The target is a histidine kinase from Nostocaceae, possibly just one domain of the protein. The site of interest comprises a helix, a neighbouring strand and the loop after it. All structures and outcomes here are computed predictions, untested by experiment.

Target sequence: MGSSHIDLILDKLTALGQEIRNKLSNIRDLTEKMAVTPILQKGLDIGIKTTLEELVNSGKLTLQVITEIQPLQEPQFNSIWIEHREEIYRFFREALNNVIQHAQPPHGTATQVFVSLEQQGDKCTLVIANDGAILASTYRPKKGGYGTKIMDTIANELLDGVWEISVLPNGEVRVTLSWHLPN

The binder is a nanobody whose starting version cannot be placed reliably on the target.

Starting sequence: QVQLQESGGGLVQAGGSLRLSCAASGRTFSTDRMGWFRQAPGKEREFVATISWGLGSTYYTDSVKGRFTISRDNAKNTVYLQMNSLKPDDTAVYYCAASNIIPNEPLREAYVNYWGQGTQVTVSS

Predicted structure:
Amino acid sequence: MGSSHIDLILDKLTALGQEIRNKLSNIRDLTEKMAVTPILQKGLDIGIKTTLEELVNSGKLTLQVITEIQPLQEPQFNSIWIEHREEIYRFFREALNNVIQHAQPPHGTATQVFVSLEQQGDKCTLVIANDGAILASTYRPKKGGYGTKIMDTIANELLDGVWEISVLPNGEVRVTLSWHLPN
Amino acid sequence: QVQLQESGGGLVQAGGSLRLSCAASGRTFSTDRMGWFRQAPGKEREFVATISWGLGSTYYTDSVKGRFTISRDNAKNTVYLQMNSLKPDDTAVYYCAASNIIPNEPLREAYVNYWGQGTQVTVSS
């Protein structure tokens, strides 16, 4: 009767289960080797917003935080993008740390920090900006100064990566990183 | 820009429960906090509850702590307010609110970027 037929189905299901387990194990190994940062697993936008919230809640970031953070159309299962996303997040952390260490009281006079993430087609732009540079003229960040070498390195690793830092006439310090998403 | 639409209001007996919903549409990625305010007849609009988009951190005004629960479904861009143990003093128009500012405090009315039209909650004794 159906005993041998049932055994064949069970053998096929067992083989499929083993194949699925093997593929899951390979995916886990790849993500571990690529140093995937857990805060980024649901997207760069979520990682940035979560980081800002944590810093505000802990008291490390005392400025008013204003955001315009767009979710990106991130390529799925793309090892190049996983690496680029980690570097973009590192850029964000470095720029934000510069705000905390130099722009916010007591070391500076900033009251606000603005963070934006925008996508137009394949081009993405991250902005970190703070106010208050006019009275803190002794601190004027520029390319080639302390803490900008890593930003050059990060931008050079991205697809068409470009970064810029400037002080605008209204006293705004603006740090910008742009890149293209890999296909 | 962002449009907020409340639903779920109505008439309920004291001790009862209601669940308010607020659906956000449009450019919803501009909101980092959503929450609820209420305005009773003859009174100023007051903060009720807020929830953040990232960590899901919540804050409640003292008069509703333990009775109201704010929650969200980010996939639906919807925020909920579960109101239990309702009292006549909870009678008000409830407004959904959204903001793109991340303070470490309850959401202040001055920081609200978008308001809903409001939904009436009436608690009878």

Residues are numbered sequentially along each chain, not by an antibody scheme. Mutations are always in the binder, and each trial builds on, and is compared with, the best design so far.

Are p.Arg33Thr in CDR1 and p.Gly54His in CDR2 expected to increase affinity for the target?

Result: Yes, an increase is expected, and both are carried forward. The binder now has a defined position. His54 rests against target Ile46, Lys49 and Glu53, and its backbone hydrogen-bonds to Glu53. Thr33 makes no lasting contact, but removing the arginine could matter indirectly, so neither mutation can take sole credit.

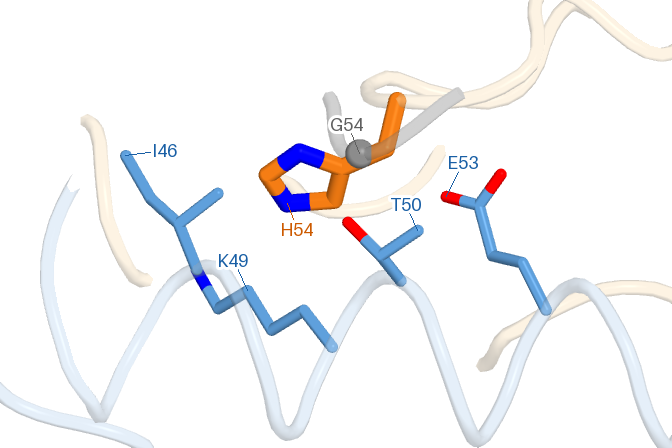
Position 54 in p.Gly54His near target Ile46, Lys49, Thr50 and Glu53, with the old side chain gray, the new one orange and target residues blue. Throughout, dashed lines are the polar contacts of just the one model drawn; the description keeps to bonds found in a majority of the models.

Should I expect p.Asn100Tyr and p.Pro103Gln, both in CDR3, to boost binding?

Result: No, expect a decline; the pair is dropped. Asn100 hydrogen-bonds to target Glu68 and the backbone of Thr67. Tyrosine keeps a backbone pairing with Thr67 but loses the Glu68 bond. Gln103 gains a hydrogen bond to target Gln64, whereas proline only grazes target Val56. That gain seems too little, especially as binder Phe29 and His54 also lose contacts.

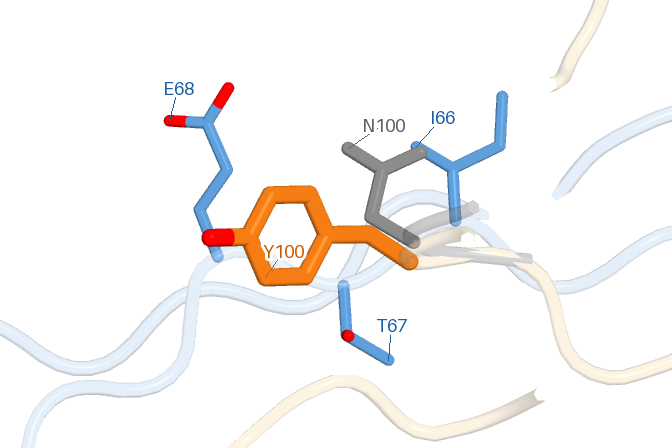
The p.Asn100Tyr site with target Ile66, Thr67 and Glu68.

Are the CDR3 mutations p.Ile102His and p.Tyr111Thr predicted to be deleterious to binding?

Result: Yes, strongly deleterious in the prediction, and neither is kept. Ile102 nestles between helix and strand, against target Leu52, Glu53, Val56, Val65 and Thr67, while Tyr111 leans on target Gln64. The variant cannot be placed reliably. Polar histidine probably suits this largely hydrophobic patch poorly, though the shrinking of Tyr111 may contribute.

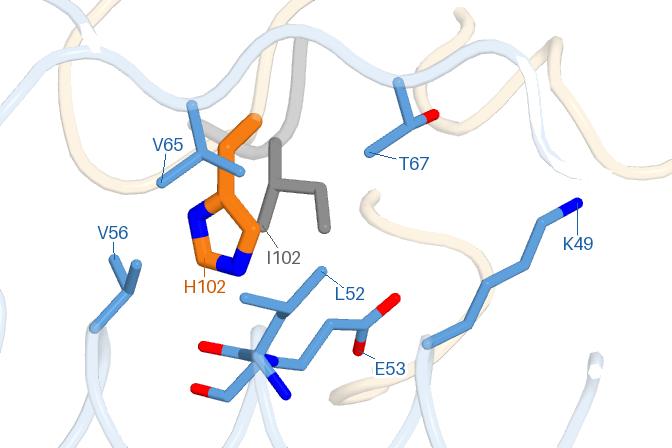
The p.Ile102His variant overlaid on the earlier pose, with target Lys49, Leu52, Glu53, Val56, Val65 and Thr67.

Are p.Leu55Ser in CDR2 and p.Asn100Leu in CDR3 expected to increase affinity?

Result: No; a large decrease is expected, and both are discarded. Leu55 lies against target Glu53 and Glu54, and Asn100 bonds to target Thr67 and Glu68. After the mutations, the binder's position is uncertain. Leucine cannot reproduce asparagine's side-chain hydrogen bonds, a plausible cause that cannot be separated from the change at 55.

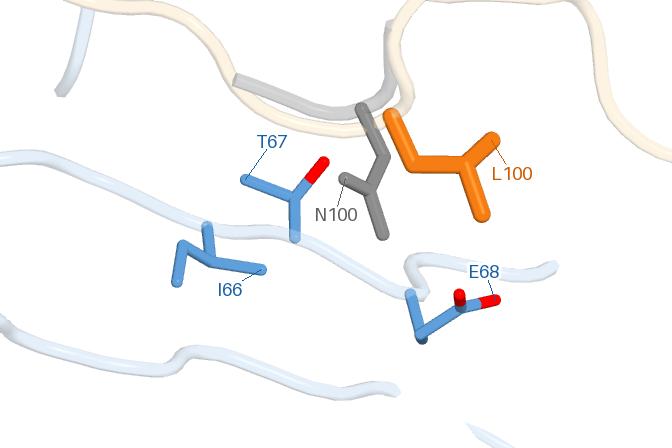
The p.Asn100Leu variant overlaid on the earlier pose, with target Ile66, Thr67 and Glu68.

Should I expect p.Thr31Ile in CDR1 to boost binding?

Result: Yes, a boost is likely, and Ile31 is carried forward. Threonine has no persistent target contact here, and isoleucine only brushes target Lys49. So faint a contact does not explain the gain.

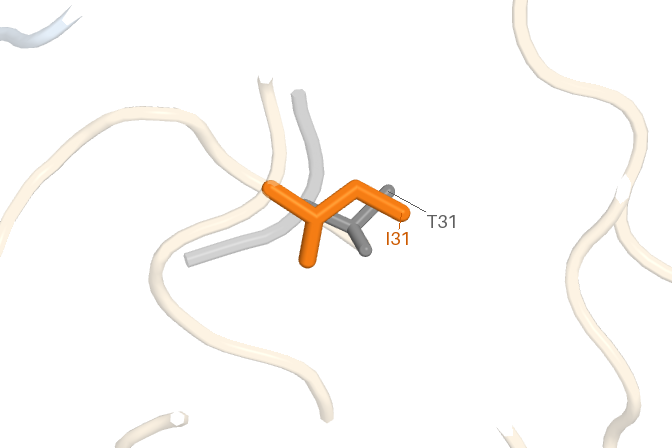
The p.Thr31Ile site, with no target residue near enough to be drawn.

Are p.Asp32Leu in CDR1 and p.Tyr59Leu in CDR2 predicted to be deleterious to binding?

Result: Yes, severely so in the prediction; both are dropped. Asp32 forms a salt bridge with target Lys49 and a hydrogen bond with target Thr67, while Tyr59 merely skims target Asn57. The variant has no dependable placement. Leucine offers neither charge nor a hydrogen-bonding side chain, making the loss of Asp32 the likelier cause.

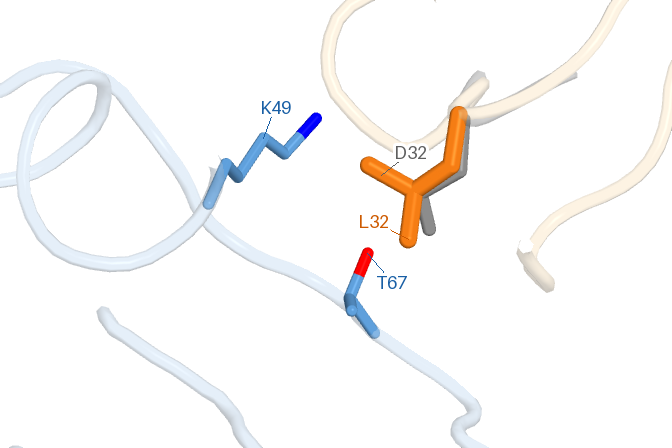
The p.Asp32Leu variant overlaid on the earlier pose, with target Lys49 and Thr67.

Are p.His54Ser in CDR2 and p.Tyr111Gln in CDR3 expected to increase affinity?

Result: Yes, a large increase is expected, and both are carried forward. Yet both positions touch the target less. Ser54 only grazes target Lys49, Thr50 and Glu53, and Gln111 makes lighter contact with target Gln64 than tyrosine does. Elsewhere, binder Ser57 gains a hydrogen bond to target Glu53, and Ile102 loses its packing against target Val56. Smaller side chains may let the loops settle better, but the contacts leave the size of the gain unexplained.

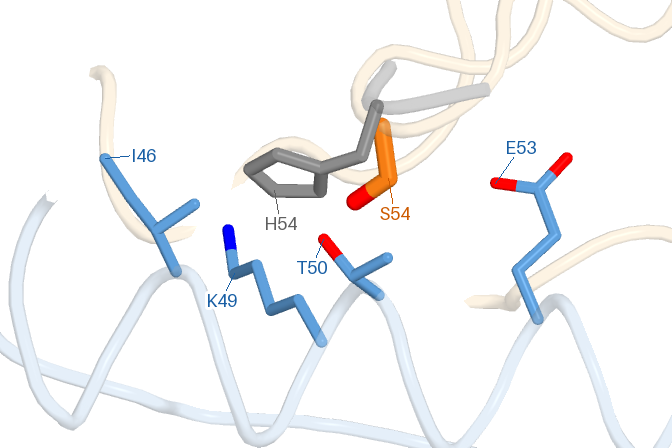
The p.His54Ser site with target Ile46, Lys49, Thr50 and Glu53.

Should I expect p.Leu55Gly in CDR2 and p.Pro103Leu in CDR3 to boost binding?

Result: Yes, a boost is likely, and both are kept. Neither new residue contacts the target consistently: position 55 gives up Glu53 and Glu54, and position 103 its faint touch on Val56. Binder Ser52 and Ser57 also lose hydrogen bonds. However, Trp53 gains packing against target Ile46 and Lys49, and Phe29 against target Ile69. Adding glycine and removing proline both free the backbone, which may help these aromatic rings seat themselves.

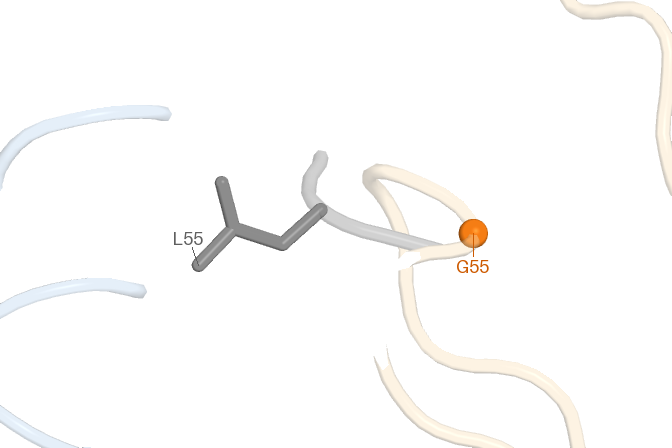
The p.Leu55Gly site, with the old binder overlaid on the new pose and no target residue near enough to be drawn.

Is p.Ser54Tyr in CDR2 predicted to be deleterious to binding?

Result: Yes, the predicted harm is large, so serine stays. In the best design so far, Ser54 hydrogen-bonds to target Glu53 through both backbone and side chain. Tyrosine keeps only the backbone bond and lies against target Lys49. Binder Trp53 loses contact with target Thr50, and Phe29 with target Ile69. This lone mutation suggests that a bulky ring here both forfeits a bond and disturbs its neighbours.

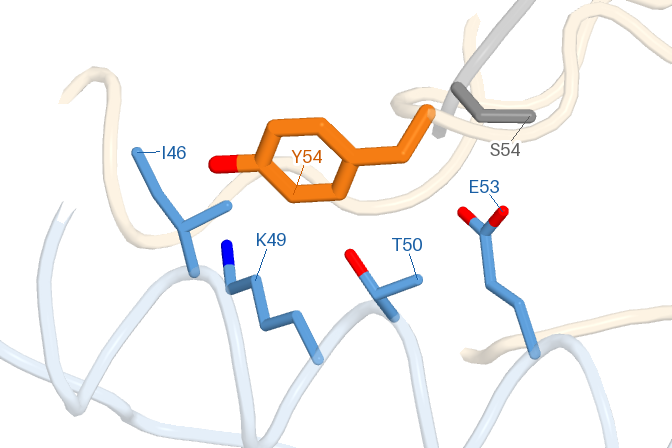
The p.Ser54Tyr site with target Ile46, Lys49, Thr50 and Glu53.

Are p.Ser54Arg and p.Ser57Thr, both in CDR2, expected to increase affinity?

Result: No; a decrease is expected, and neither is kept. Arg54 gains a salt bridge to target Glu54 and packs against target Thr50 and Glu53, but lacks serine's side-chain bond to Glu53. Binder Phe29 loses its backbone bond to target Lys49. Thr57, like serine, just brushes target Asn57. Complementary charge apparently does not make up for the losses.

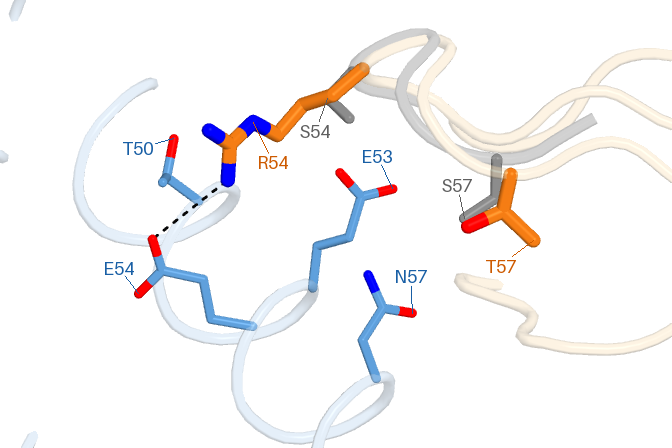
The p.Ser54Arg and p.Ser57Thr sites with target Thr50, Glu53, Glu54 and Asn57.

Should I expect p.Ser54Gly in CDR2 and p.Asn104Arg in CDR3 to boost binding?

Result: No, expect a decline; both are set aside. Arg104 keeps asparagine's contact with target Asn57, adds a hydrogen bond to that residue's backbone and reaches target Val56. Gly54 retains only the backbone bond to target Glu53. Losing the serine hydroxyl may outweigh the added contacts, although arginine is not tested alone.

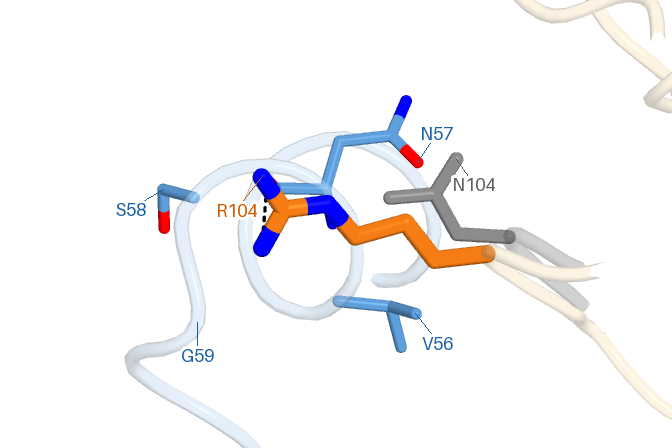
The p.Asn104Arg site with target Val56, Asn57, Ser58 and Gly59.

Are p.Ile31Thr in CDR1 and p.Ser54Gly in CDR2 predicted to be deleterious to binding?

Result: Yes, they are predicted to be deleterious, and both are dropped. Ile31 now makes a backbone hydrogen bond to target Lys49, which disappears with threonine, as does Asp32's packing against target Thr67. Isoleucine may therefore help shape CDR1. Gly54 again lacks the side-chain bond to target Glu53, so either mutation could contribute.

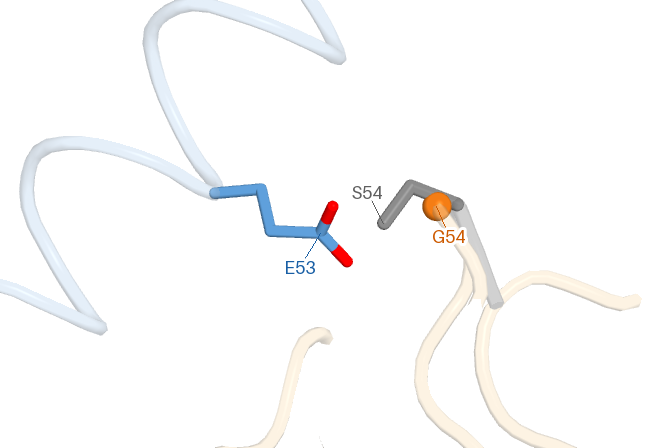
The p.Ser54Gly site with target Glu53.

Are p.Ser30Gly in CDR1 and p.Ser54Val in CDR2 expected to increase affinity?

Result: No; a large decrease is expected, and both serines stay. Gly30 loses the hydrogen bond to target Glu68 and only skims target Thr67. Val54 sits against target Thr50 and Glu53 but has no hydroxyl to offer, and binder Trp53 loses contact with Thr50. Removing two hydrogen bonds to glutamates probably costs more than the new packing returns.

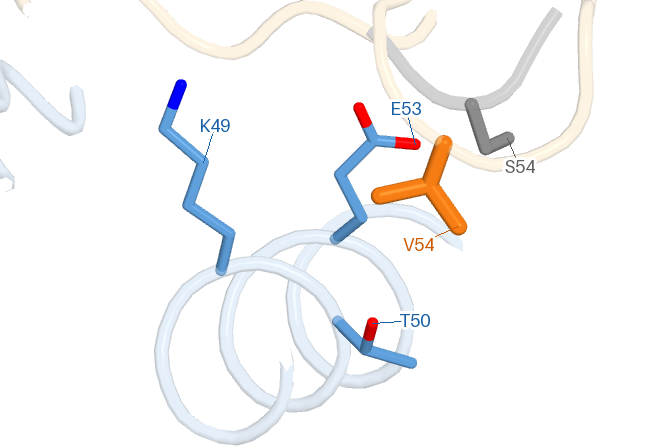
The p.Ser54Val site with target Lys49, Thr50 and Glu53.

Should I expect p.Ser30Gly in CDR1 and p.Trp53Ser in CDR2 to boost binding?

Result: No, expect a steep decline; neither is retained. Trp53 covers target Ile46, Lys49, Thr50 and Glu53, whereas serine preserves only the backbone bond to Glu53. Gly30 again loses target Glu68, and Phe29 its bond to target Lys49. The broad tryptophan ring probably anchors CDR2 on the helix, though the two mutations' effects cannot be separated.

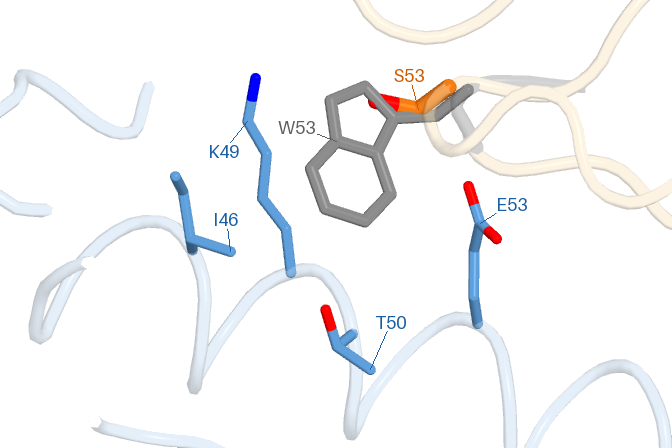
The p.Trp53Ser site with target Ile46, Lys49, Thr50 and Glu53.

Are the CDR3 mutations p.Asn100Thr and p.Ile101Trp predicted to be deleterious to binding?

Result: Yes, highly deleterious in the prediction, and both are discarded. Thr100 preserves the backbone pairing with target Thr67, and Trp101 adds target Ile66 to isoleucine's contact with target Gln64. Binder Ser30, however, loses its bond to target Glu68. The contacts do not fully account for so large a drop.

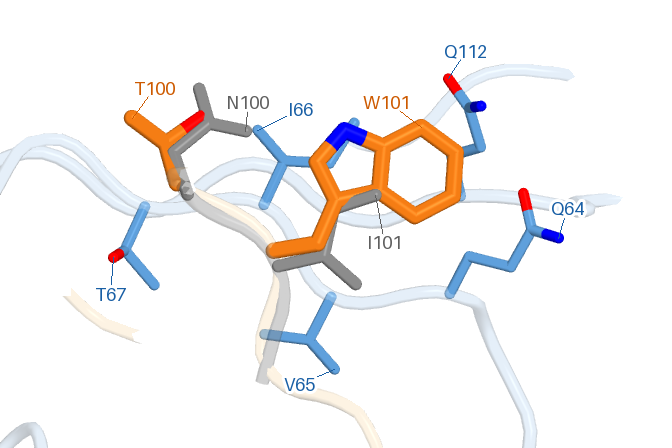
The p.Asn100Thr and p.Ile101Trp sites with target Gln64, Val65, Ile66, Thr67 and Gln112.

The overall best design comes from the eighth trial and carries p.Thr31Ile, p.Arg33Thr, p.Gly54Ser, p.Leu55Gly, p.Pro103Leu and p.Tyr111Gln. It is predicted to bind far better than the start, with a confidently modelled interface.

Final sequence: QVQLQESGGGLVQAGGSLRLSCAASGRTFSIDTMGWFRQAPGKEREFVATISWSGGSTYYTDSVKGRFTISRDNAKNTVYLQMNSLKPDDTAVYYCAASNIILNEPLREAQVNYWGQGTQVTVSS

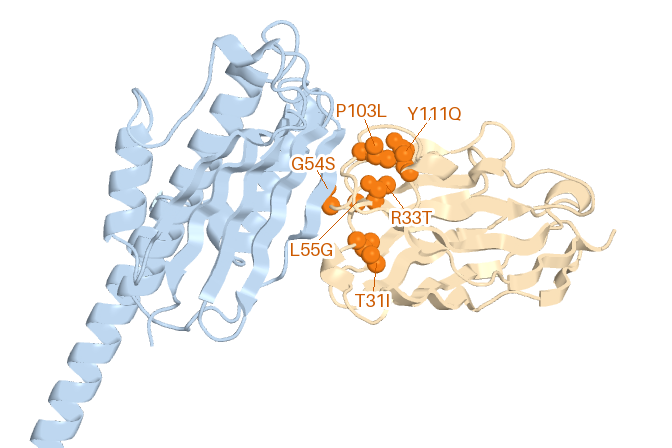
The final complex, with the target pale blue, the binder pale orange and side chains that differ from the start as orange spheres.

The predictions favor a binder that spans helix and strand. In CDR1, they favor acidic Asp32 facing target Lys49, basic Arg27 and hydroxyl-bearing Ser30 facing target Glu68, isoleucine at 31, and aromatic Phe29 against target Ile69, Gln70 and Pro71. In CDR2, they favor a broad aromatic at 53 on the helix and small, polar Ser54 bonding to target Glu53. In CDR3, they favor hydrophobic Ile102 between helix and strand, with the backbones of Asn100 and Ile102 pairing with target Thr67 and Val65, and Ile101 and Asn104 resting on target Gln64 and Asn57.

They argue against bulk or a missing hydroxyl at 54. With less certainty, because the mutations come in pairs, they also disfavor shrinking Trp53, removing the polar groups at 30 and 32, replacing Asn100, enlarging Ile101 or making position 102 polar.